Design review of an antibody Fv against a phage coil-containing protein

The target is a coil-containing protein, or possibly one domain of it, from an unclassified tailed phage of the Caudoviricetes.

Target sequence: MNTKDLNIIRTEHEINAIIFAVDGGWVKRRNLRAKLVDATNRLINERIDALRKEIRKLKAEGKKERDLIGMYSQITMLEIRKI

Starting Fv: VH: DVQLQESGPSLVKPSQTLSLTCSVTGDSVSSNYWSWIRKFPGNRLEYMGYVLFSGSKYYNPSLKSRISITRDTSKNQYYLDLNSVTTEDTATYYCANGNNFYWGQGTLVTVSA VL: DIVLTQSPATLSVTPGNSVSLSCRASQSVEGFLHWYQQKSHESPRLLIKYVDVLESGIPSRFSGSGSGTDFTLSINSVETEDFGMYFCQQNLQKPYTFGGGTKLEIK

The two are predicted to dock like this:
Amino acid sequence: MNTKDLNIIRTEHEINAIIFAVDGGWVKRRNLRAKLVDATNRLINERIDALRKEIRKLKAEGKKERDLIGMYSQITMLEIRKI
Amino acid sequence: DVQLQESGPSLVKPSQTLSLTCSVTGDSVSSNYWSWIRKFPGNRLEYMGYVLFSGSKYYNPSLKSRISITRDTSKNQYYLDLNSVTTEDTATYYCANGNNFYWGQGTLVTVSA
Amino acid sequence: DIVLTQSPATLSVTPGNSVSLSCRASQSVEGFLHWYQQKSHESPRLLIKYVDVLESGIPSRFSGSGSGTDFTLSINSVETEDFGMYFCQQNLQKPYTFGGGTKLEIK
């Protein structure tokens, strides 16, 4: 597991923890919940944009779609988490 | 090997609520996300929404306040409720796993007085 | 919403000939483009995922190509079992959308 994999795993763990806290009703104040949702969606979009940039770079280097399925899947799993 | 099976009424009267069940085997509704898709007469497909592993939902804005997708993790089922139906909601309804790689067989629901 | 436009709407072909089906997106879908086959009274079956990745169990006469906004499903030497509807689908951006379909029928 390289440093990039560790960053992805930690980011996903942080995002999942926030989603469970929001969905589980642990964040009760309406204005705090809205700020947390907005911050979470920004983090998700930043990670998606980073993955998109890496996909474009790898495609320019000659990688094929079959080589990129893992990254496409990560983008999808991030996108469905947006609140 | 994931299998999905729709069940529910085949005929619904206008203004009523259309309610369908998807029974899932070979995977857990507590993982991934689970979708509802419908196909109108004339072969137009519409993605309706999903329920996420956490219980969060996404609904197509075209359906807004009419749609509800819920789940029962103990029965390994998830559900579609579509309120205030009209004849324009007549369609074949499919449940599908997250990336829509596995689909149920579909169930035709006719909305008619 | 991302609109997927499929052409032609109907394609008549003699078995043994090759065909190409077009899917054009109103904006880039960045490789999040998938192809399904649906025969009469059946559910959709995934043929190709992520533009050109053939799904397990799908005959190699099926192939996909394209990028960005323009995508093609190719069937080399059409067989009688291939007749039916073909749909493209994108899942880059919600709401996820499908093309209007291409009907492949016997000439």
């Amino acid at each position: 597991m390289n440093t990039k994999d560790l960053n992805i795993i930690r980011t996903e763990h942080e995002i999942n923890a926030i989603i469970f806290a929001v969905d589980g009703g642990w964040v009760k104040r309406r204005n705090l919940r809205a700020k947390l949702v907005d911050a979470t969606n920004r983090l998700i979009n930043e990670r998606i944009d980073a993955l998109r940039k890496e996909i474009r770079k790898l495609k320019a280097e000659g990688k094929k779609e079959r080589d990129l399925i893992g990254m496409y899947s990560q983008i999808t799993m991030l996108e469905i988490r947006k609140i | 090997d994931v299998q999905l099976q729709e069940s529910g009424p085949s005929l619904v009267k206008p203004s009523q609520t259309l309610s369908l069940t998807c029974s899932v085997t070979g995977d857990s509704v507590s993982s991934n996300y689970w979708s509802w898709i419908r196909k109108f007469p004339g072969n137009r497909l519409e993605y309706m929404g999903y329920v996420l592993f956490s219980g969060s939902k996404y609904y197509n804005p075209s359906l807004k306040s009419r749609i509800s997708i819920t789940r029962d993790t103990s029965k390994n089922q998830y559900y579609l409720d579509l309120n205030s139906v009209t004849t324009e909601d007549t369609a074949t309804y499919y449940c599908a796993n997250g990336n829509n790689f596995y689909w149920g067989q579909g169930t035709l629901v006719t909305v008619s007085a | 919403d991302i609109v997927l436009t499929q052409s032609p709407a109907t394609l008549s072909v003699t078995p043994g000939n090759s065909v190409s089906l077009s899917c054009r997106a109103s904006q880039s879908v960045e490789g999040f483009l998938h192809w399904y086959q649906q025969k009469s009274h059946e559910s959709p079956r995934l043929l190709i995922k992520y533009v050109d990745v053939l799904e397990s169990g799908i005959p190699s006469r099926f192939s996909g190509s394209g990028s960005g906004t323009d995508f093609t499903l190719s069937i080399n030497s059409v067989e009688t079992e291939d007749f039916g509807m073909y749909f493209c689908q994108q899942n880059l951006q919600k709401p996820y959308t499908f093309g209007g379909g291409t009907k492949l029928e016997i000439k």

The site was largely helical, running from target Glu65 to Arg81, with Arg52 nearby. Binder residues are marked HC or LC for the heavy or light chain and numbered sequentially along each; unmarked residues belong to the target. All structures and binding effects here were predicted by computer, not measured in a laboratory.

Round 1 combined HC Leu52Tyr + LC Leu33Phe + LC Leu92Ile, and the predicted consequence was a gain in binding. In CDR-H2, HC Tyr52 kept the leucine's contacts with Ile80 and Arg81 and also reached Met77. LC Ile92 settled against Arg52, while LC position 33 had no lasting contact before or after. HC Ser56 gained hydrogen bonds to the target backbone, and HC Phe53 left Phe20 and Arg81. This variant became the current lead.

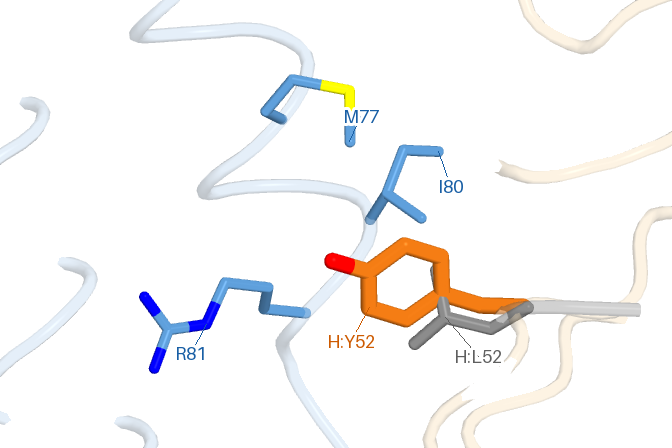
HC Leu52Tyr, old side chain in gray and new in orange, with target Met77, Ile80 and Arg81 in blue. Only one of the repeated predictions is pictured each time, with dashes for its possible hydrogen bonds; the discussion ignores those that don't recur across predictions.

In round 2, the LC Phe32Tyr variant showed much poorer predicted binding. This CDR-L1 phenylalanine had rested against Tyr72 and Ile75, and with tyrosine the complex could not be modelled reliably. The added hydroxyl may have lacked room, or been buried without a partner.

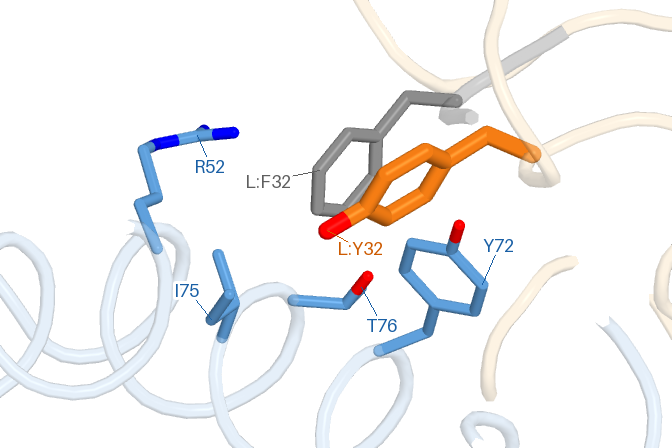
LC Phe32Tyr with target Arg52, Tyr72, Ile75 and Thr76.

In round 3, the HC Tyr52Leu + LC Ile92Leu form was predicted to grip the target about as tightly as the current lead. The restored leucines gave up packing against Met77 and Arg52, respectively. Only LC Leu33Phe remained from round 1, suggesting that it supplied that gain indirectly, perhaps by shaping CDR-L1. The reversions were not kept.

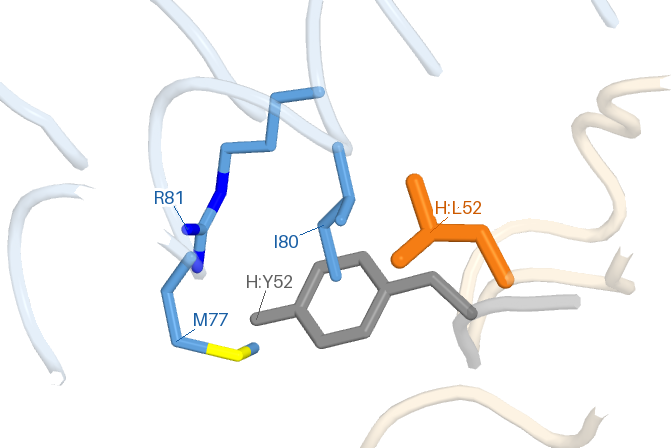
HC Tyr52Leu with target Met77, Ile80 and Arg81.

In round 4, incorporating HC Ser54Thr + LC Tyr50Ile + LC Val53Gln sharply reduced predicted affinity. HC Thr54 still met Thr11, but in CDR-L2, LC Ile50 lost Ile69 and LC Gln53 lost Glu65 and Arg66. Thinner packing along this helix was a plausible cause, though no mutation was isolated.

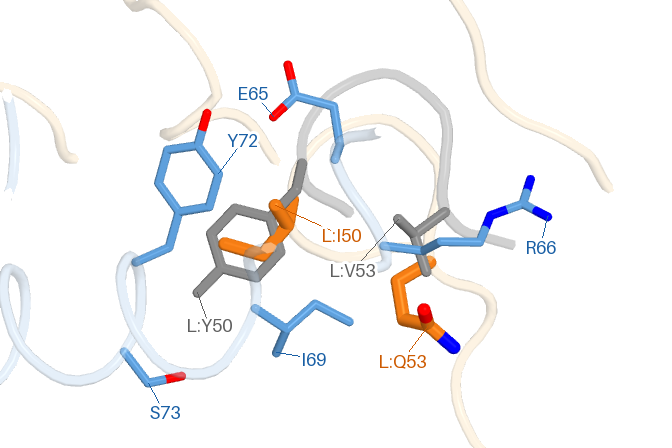
LC Tyr50Ile + LC Val53Gln with target Glu65, Arg66, Ile69 and Tyr72.

In round 5, predicted binding by the LC Asp52Asn variant resembled that of the current lead. Both side chains lay against Glu65, so removing a negative charge beside that glutamate apparently mattered little. The aspartate stayed.

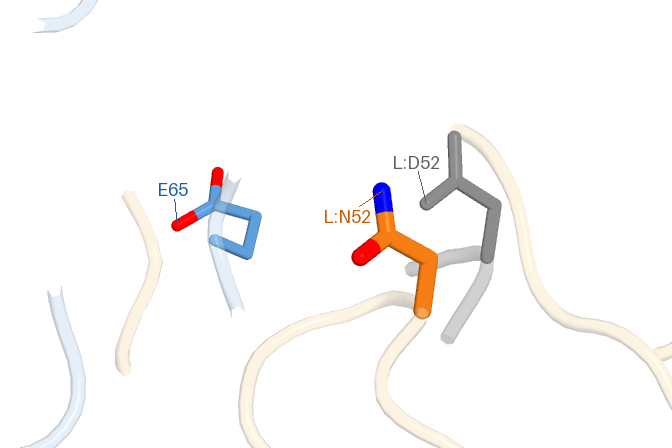
LC Asp52Asn beside target Glu65.

Round 6 paired LC Glu30Tyr + LC Lys94Ala, and the computed result was a large loss of binding. LC Glu30 had formed salt bridges with Arg52 and Arg56, and LC Lys94 had hydrogen-bonded to the Glu79 backbone. The variant had no dependable placement on the target. Lost charge pairing could explain this, but either mutation might have been responsible.

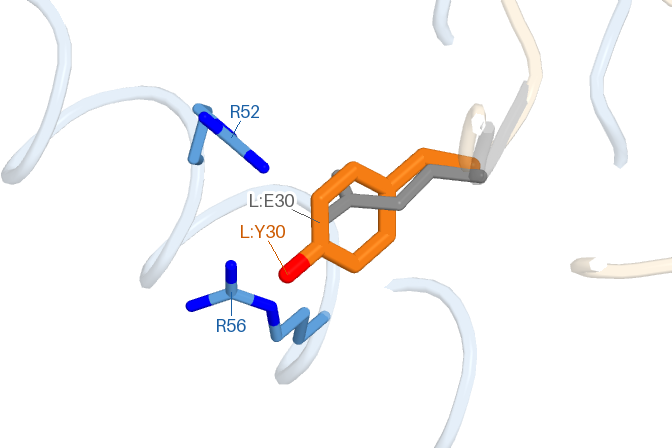
LC Glu30Tyr, overlaid on the earlier design's pose, with target Arg52 and Arg56.

In round 7, the HC Tyr33Phe + LC Tyr50Gly variant showed far weaker modelled binding. HC Tyr33, in CDR-H1, had covered Thr76, Met77 and Ile80, while LC Tyr50 had covered Ile69 and Tyr72. Removing a hydroxyl from one and the whole side chain from the other left the bound arrangement uncertain.

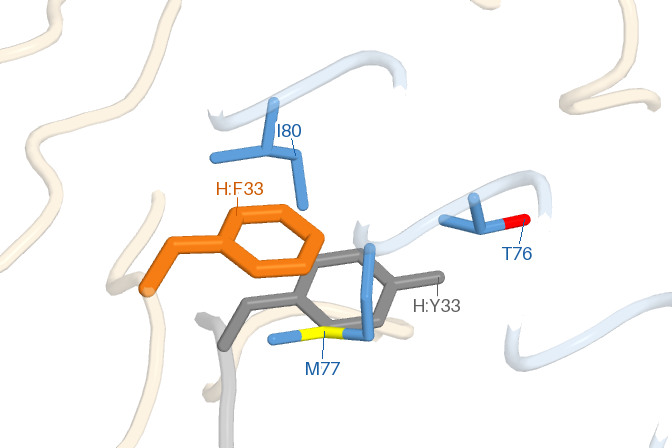
HC Tyr33Phe with target Thr76, Met77 and Ile80.

In round 8, the LC Glu30Ile + LC Phe32Tyr + LC Val53Leu form was expected to hold the target much less tightly. No reliable complex emerged. It removed the charge facing Arg52 and Arg56 and enlarged the side chain beside Ile69, but round 2 suggested that LC Phe32Tyr alone could account for the loss.

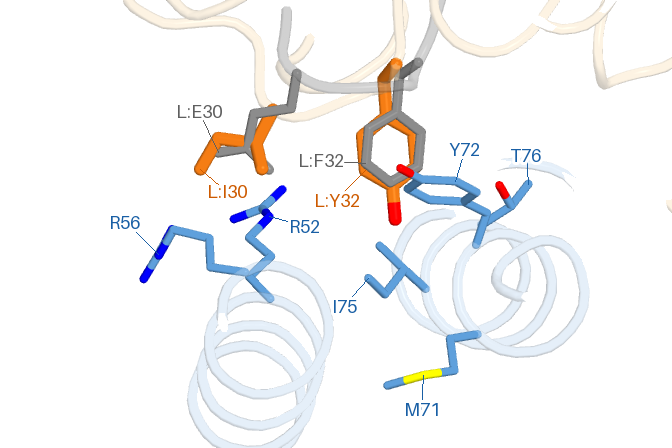
LC Glu30Ile + LC Phe32Tyr with target Arg52, Arg56, Tyr72 and Ile75.

In round 9, introducing HC Asn100Leu raised predicted affinity. Neither residue at this CDR-H3 position touched the target consistently, and HC Tyr50 and HC Ser56 lost hydrogen bonds to the target backbone. The contacts did not explain the gain. The variant became the current lead.

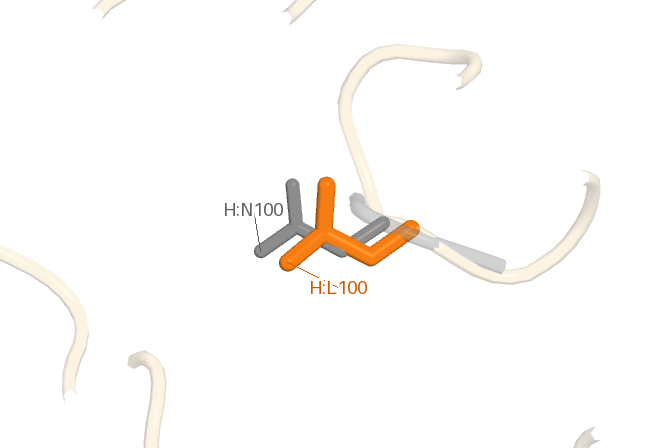
HC Asn100Leu, with no target residue near enough to draw.

In round 10, computed binding by the HC Tyr33Phe + LC Tyr50Lys variant fell far behind that of the current lead. A flexible, charged chain replaced the ring over Ile69 and Tyr72, probably a poor match for that nonpolar patch. No trustworthy pose was found, and the cost of HC Tyr33Phe itself again went unresolved.

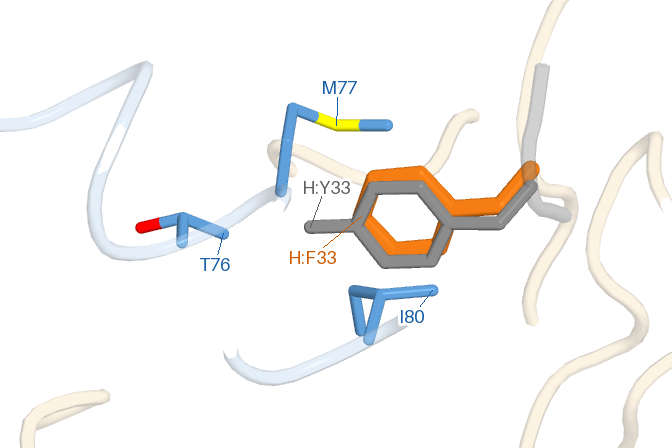
HC Tyr33Phe, overlaid on the earlier design's pose, with target Thr76, Met77 and Ile80.

Round 11 tried LC Phe32Glu + LC Val53Tyr + LC Asn91Ser, with a large predicted loss of binding. LC Glu32 gave up Ile75 and formed a salt bridge with Arg52, while LC Glu30 lost its own. Nonpolar packing thus seemed to have been traded for a merely relocated charge pair. LC Tyr53 also lost Glu65, and LC Ser91 lost a marginal contact with Thr76.

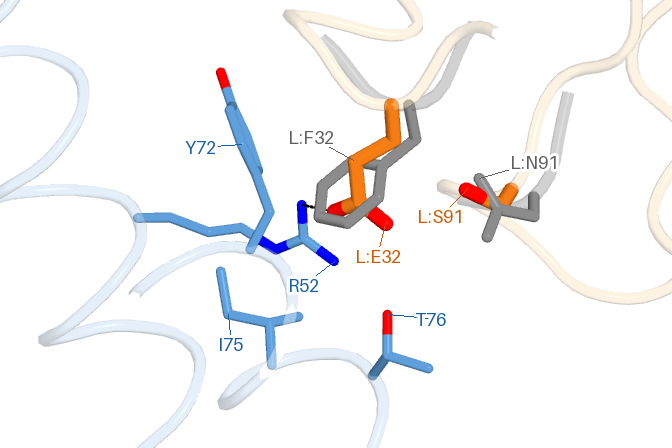
LC Phe32Glu + LC Asn91Ser with target Arg52, Tyr72, Ile75 and Thr76.

In round 12, the HC Ser56Gln + LC Val51Ile + LC Val53Tyr variant showed poorer predicted binding. HC Gln56 gained a hydrogen bond to the Arg81 backbone, LC Ile51 pressed against Glu65, and LC Asp52 paired with Arg66. However, LC Tyr53 kept only Ile69, losing Glu65 and Arg66. A ring that fitted less well than the compact valine may have outweighed the new contacts.

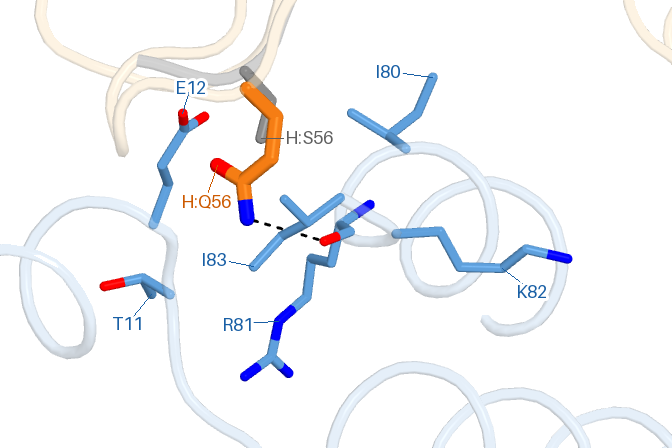
HC Ser56Gln with target Glu12, Ile80, Arg81 and Lys82.

In round 13, the LC Gln93Gly + LC Pro95Leu form was predicted to grip the target more tightly. In CDR-L3, LC Gly93 only grazed Glu79 and LC Leu95 made no lasting contact. Elsewhere, HC Tyr33 regained Thr76, HC Tyr50 recovered its hydrogen bond to the Ile80 backbone and LC Glu30 packed against Arg52, though LC Lys94 lost its bond to Glu79. Adding glycine and removing proline may have freed the loop to let both chains seat better. Both mutations entered the current lead.

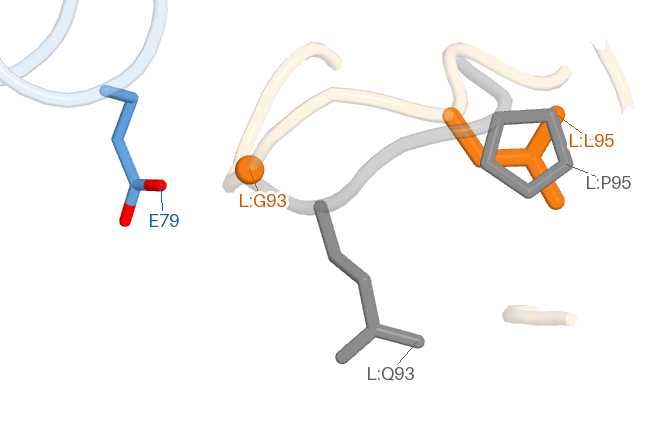
LC Gln93Gly + LC Pro95Leu with target Glu79.

In round 14, incorporating LC Phe32His left predicted affinity about the same. Histidine preserved the packing against Tyr72 and Ile75 and added a hydrogen bond to Arg52. Set beside the tyrosine and glutamate variants, this suggested a preference for a flat ring no longer than phenylalanine, which was retained.

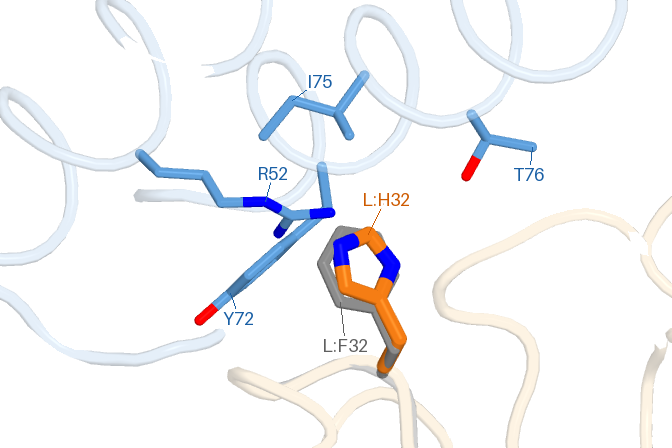
LC Phe32His with target Arg52, Tyr72, Ile75 and Thr76.

In round 15, modelled binding by the HC Tyr33Met + HC Tyr52Asn variant trailed that of the current lead by a wide margin. HC Met33 lost Thr76 and Met77, while HC Asn52 lost Met77 and Arg81 and only brushed Ile80. Removing both rings probably left too little cover for this hydrophobic patch, even though HC Phe53 now reached Met77.

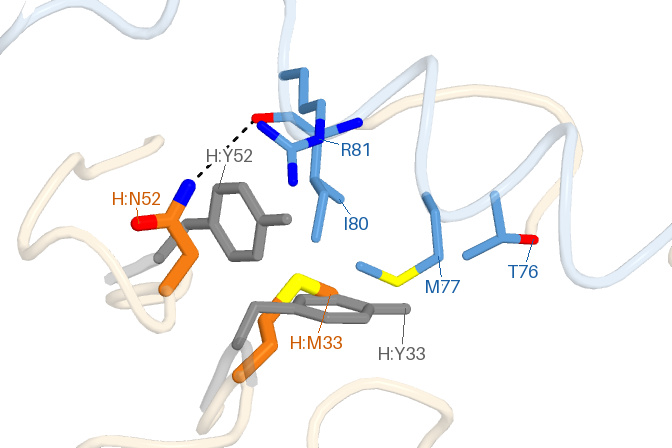
HC Tyr33Met + HC Tyr52Asn with target Thr76, Met77, Ile80 and Arg81.

Round 16 introduced LC Tyr50Leu + LC Val51His, and the predicted effect was a loss of binding. LC Leu50 still met Ile69 and Tyr72, and LC His51 added a hydrogen bond to Glu65, but LC Val53 slipped off Ile69. Either the missing ring or the bulkier histidine could have shifted the loop.

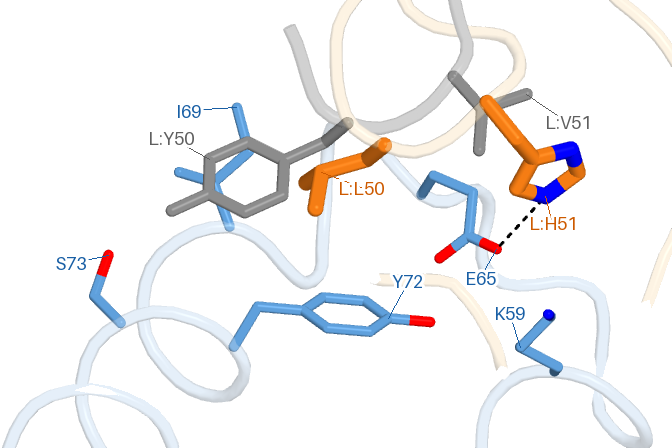
LC Tyr50Leu + LC Val51His with target Glu65, Ile69 and Tyr72.

In round 17, the LC Tyr50Phe variant showed essentially unchanged predicted binding. Phenylalanine kept the contacts with Ile69 and Tyr72, implying that the hydroxyl contributed little. The mutation was not carried forward.

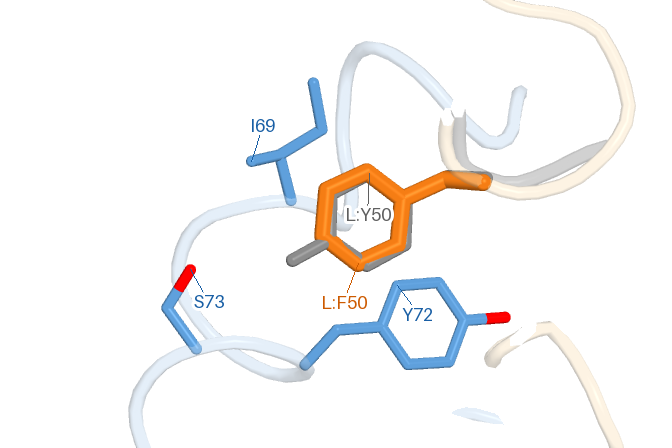
LC Tyr50Phe with target Ile69, Tyr72 and Ser73.

The best design overall came from round 13 and carried HC Leu52Tyr + HC Asn100Leu + LC Leu33Phe + LC Leu92Ile + LC Gln93Gly + LC Pro95Leu. It was predicted to bind far better than the starting Fv, with a confidently modelled interface.

Final Fv: VH: DVQLQESGPSLVKPSQTLSLTCSVTGDSVSSNYWSWIRKFPGNRLEYMGYVYFSGSKYYNPSLKSRISITRDTSKNQYYLDLNSVTTEDTATYYCANGNLFYWGQGTLVTVSA VL: DIVLTQSPATLSVTPGNSVSLSCRASQSVEGFFHWYQQKSHESPRLLIKYVDVLESGIPSRFSGSGSGTDFTLSINSVETEDFGMYFCQQNIGKLYTFGGGTKLEIK

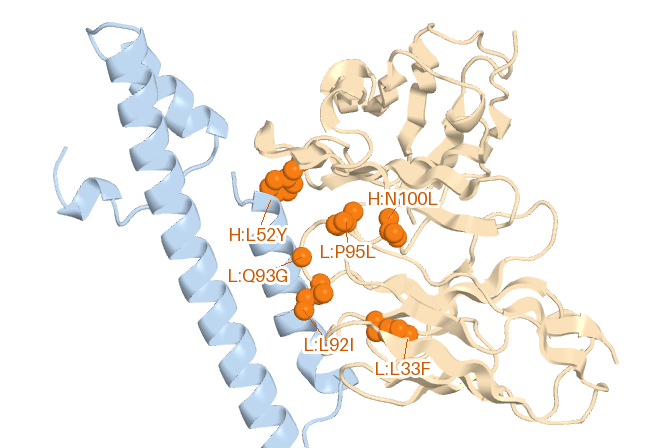
The final complex, target in pale blue and binder in pale orange, with side chains that differ from the start as orange spheres.

The predictions favored aromatic cover over the target's helical face from Ile69 to Ile80. That meant phenylalanine or histidine at LC 32, tyrosine or phenylalanine at LC 50, and HC Tyr33 and HC Tyr50 around Ile80, with tyrosine or leucine at HC 52. They also favored an acidic LC Glu30 facing Arg52 and a compact LC Val53 beside Ile69, although these two and HC Tyr33 were changed only in combinations, and HC Tyr50 never was. The predicted gains appeared to come from loop positions with little direct contact: LC Phe33, HC Leu100, and LC Gly93 together with LC Leu95.

The clearest thing to avoid was tyrosine at LC 32. Combinations that removed the LC 50 ring, enlarged LC 53, neutralized LC 30 or stripped the rings from both HC 33 and HC 52 were also disfavored, and new hydrogen bonds or salt bridges did not rescue their predicted binding.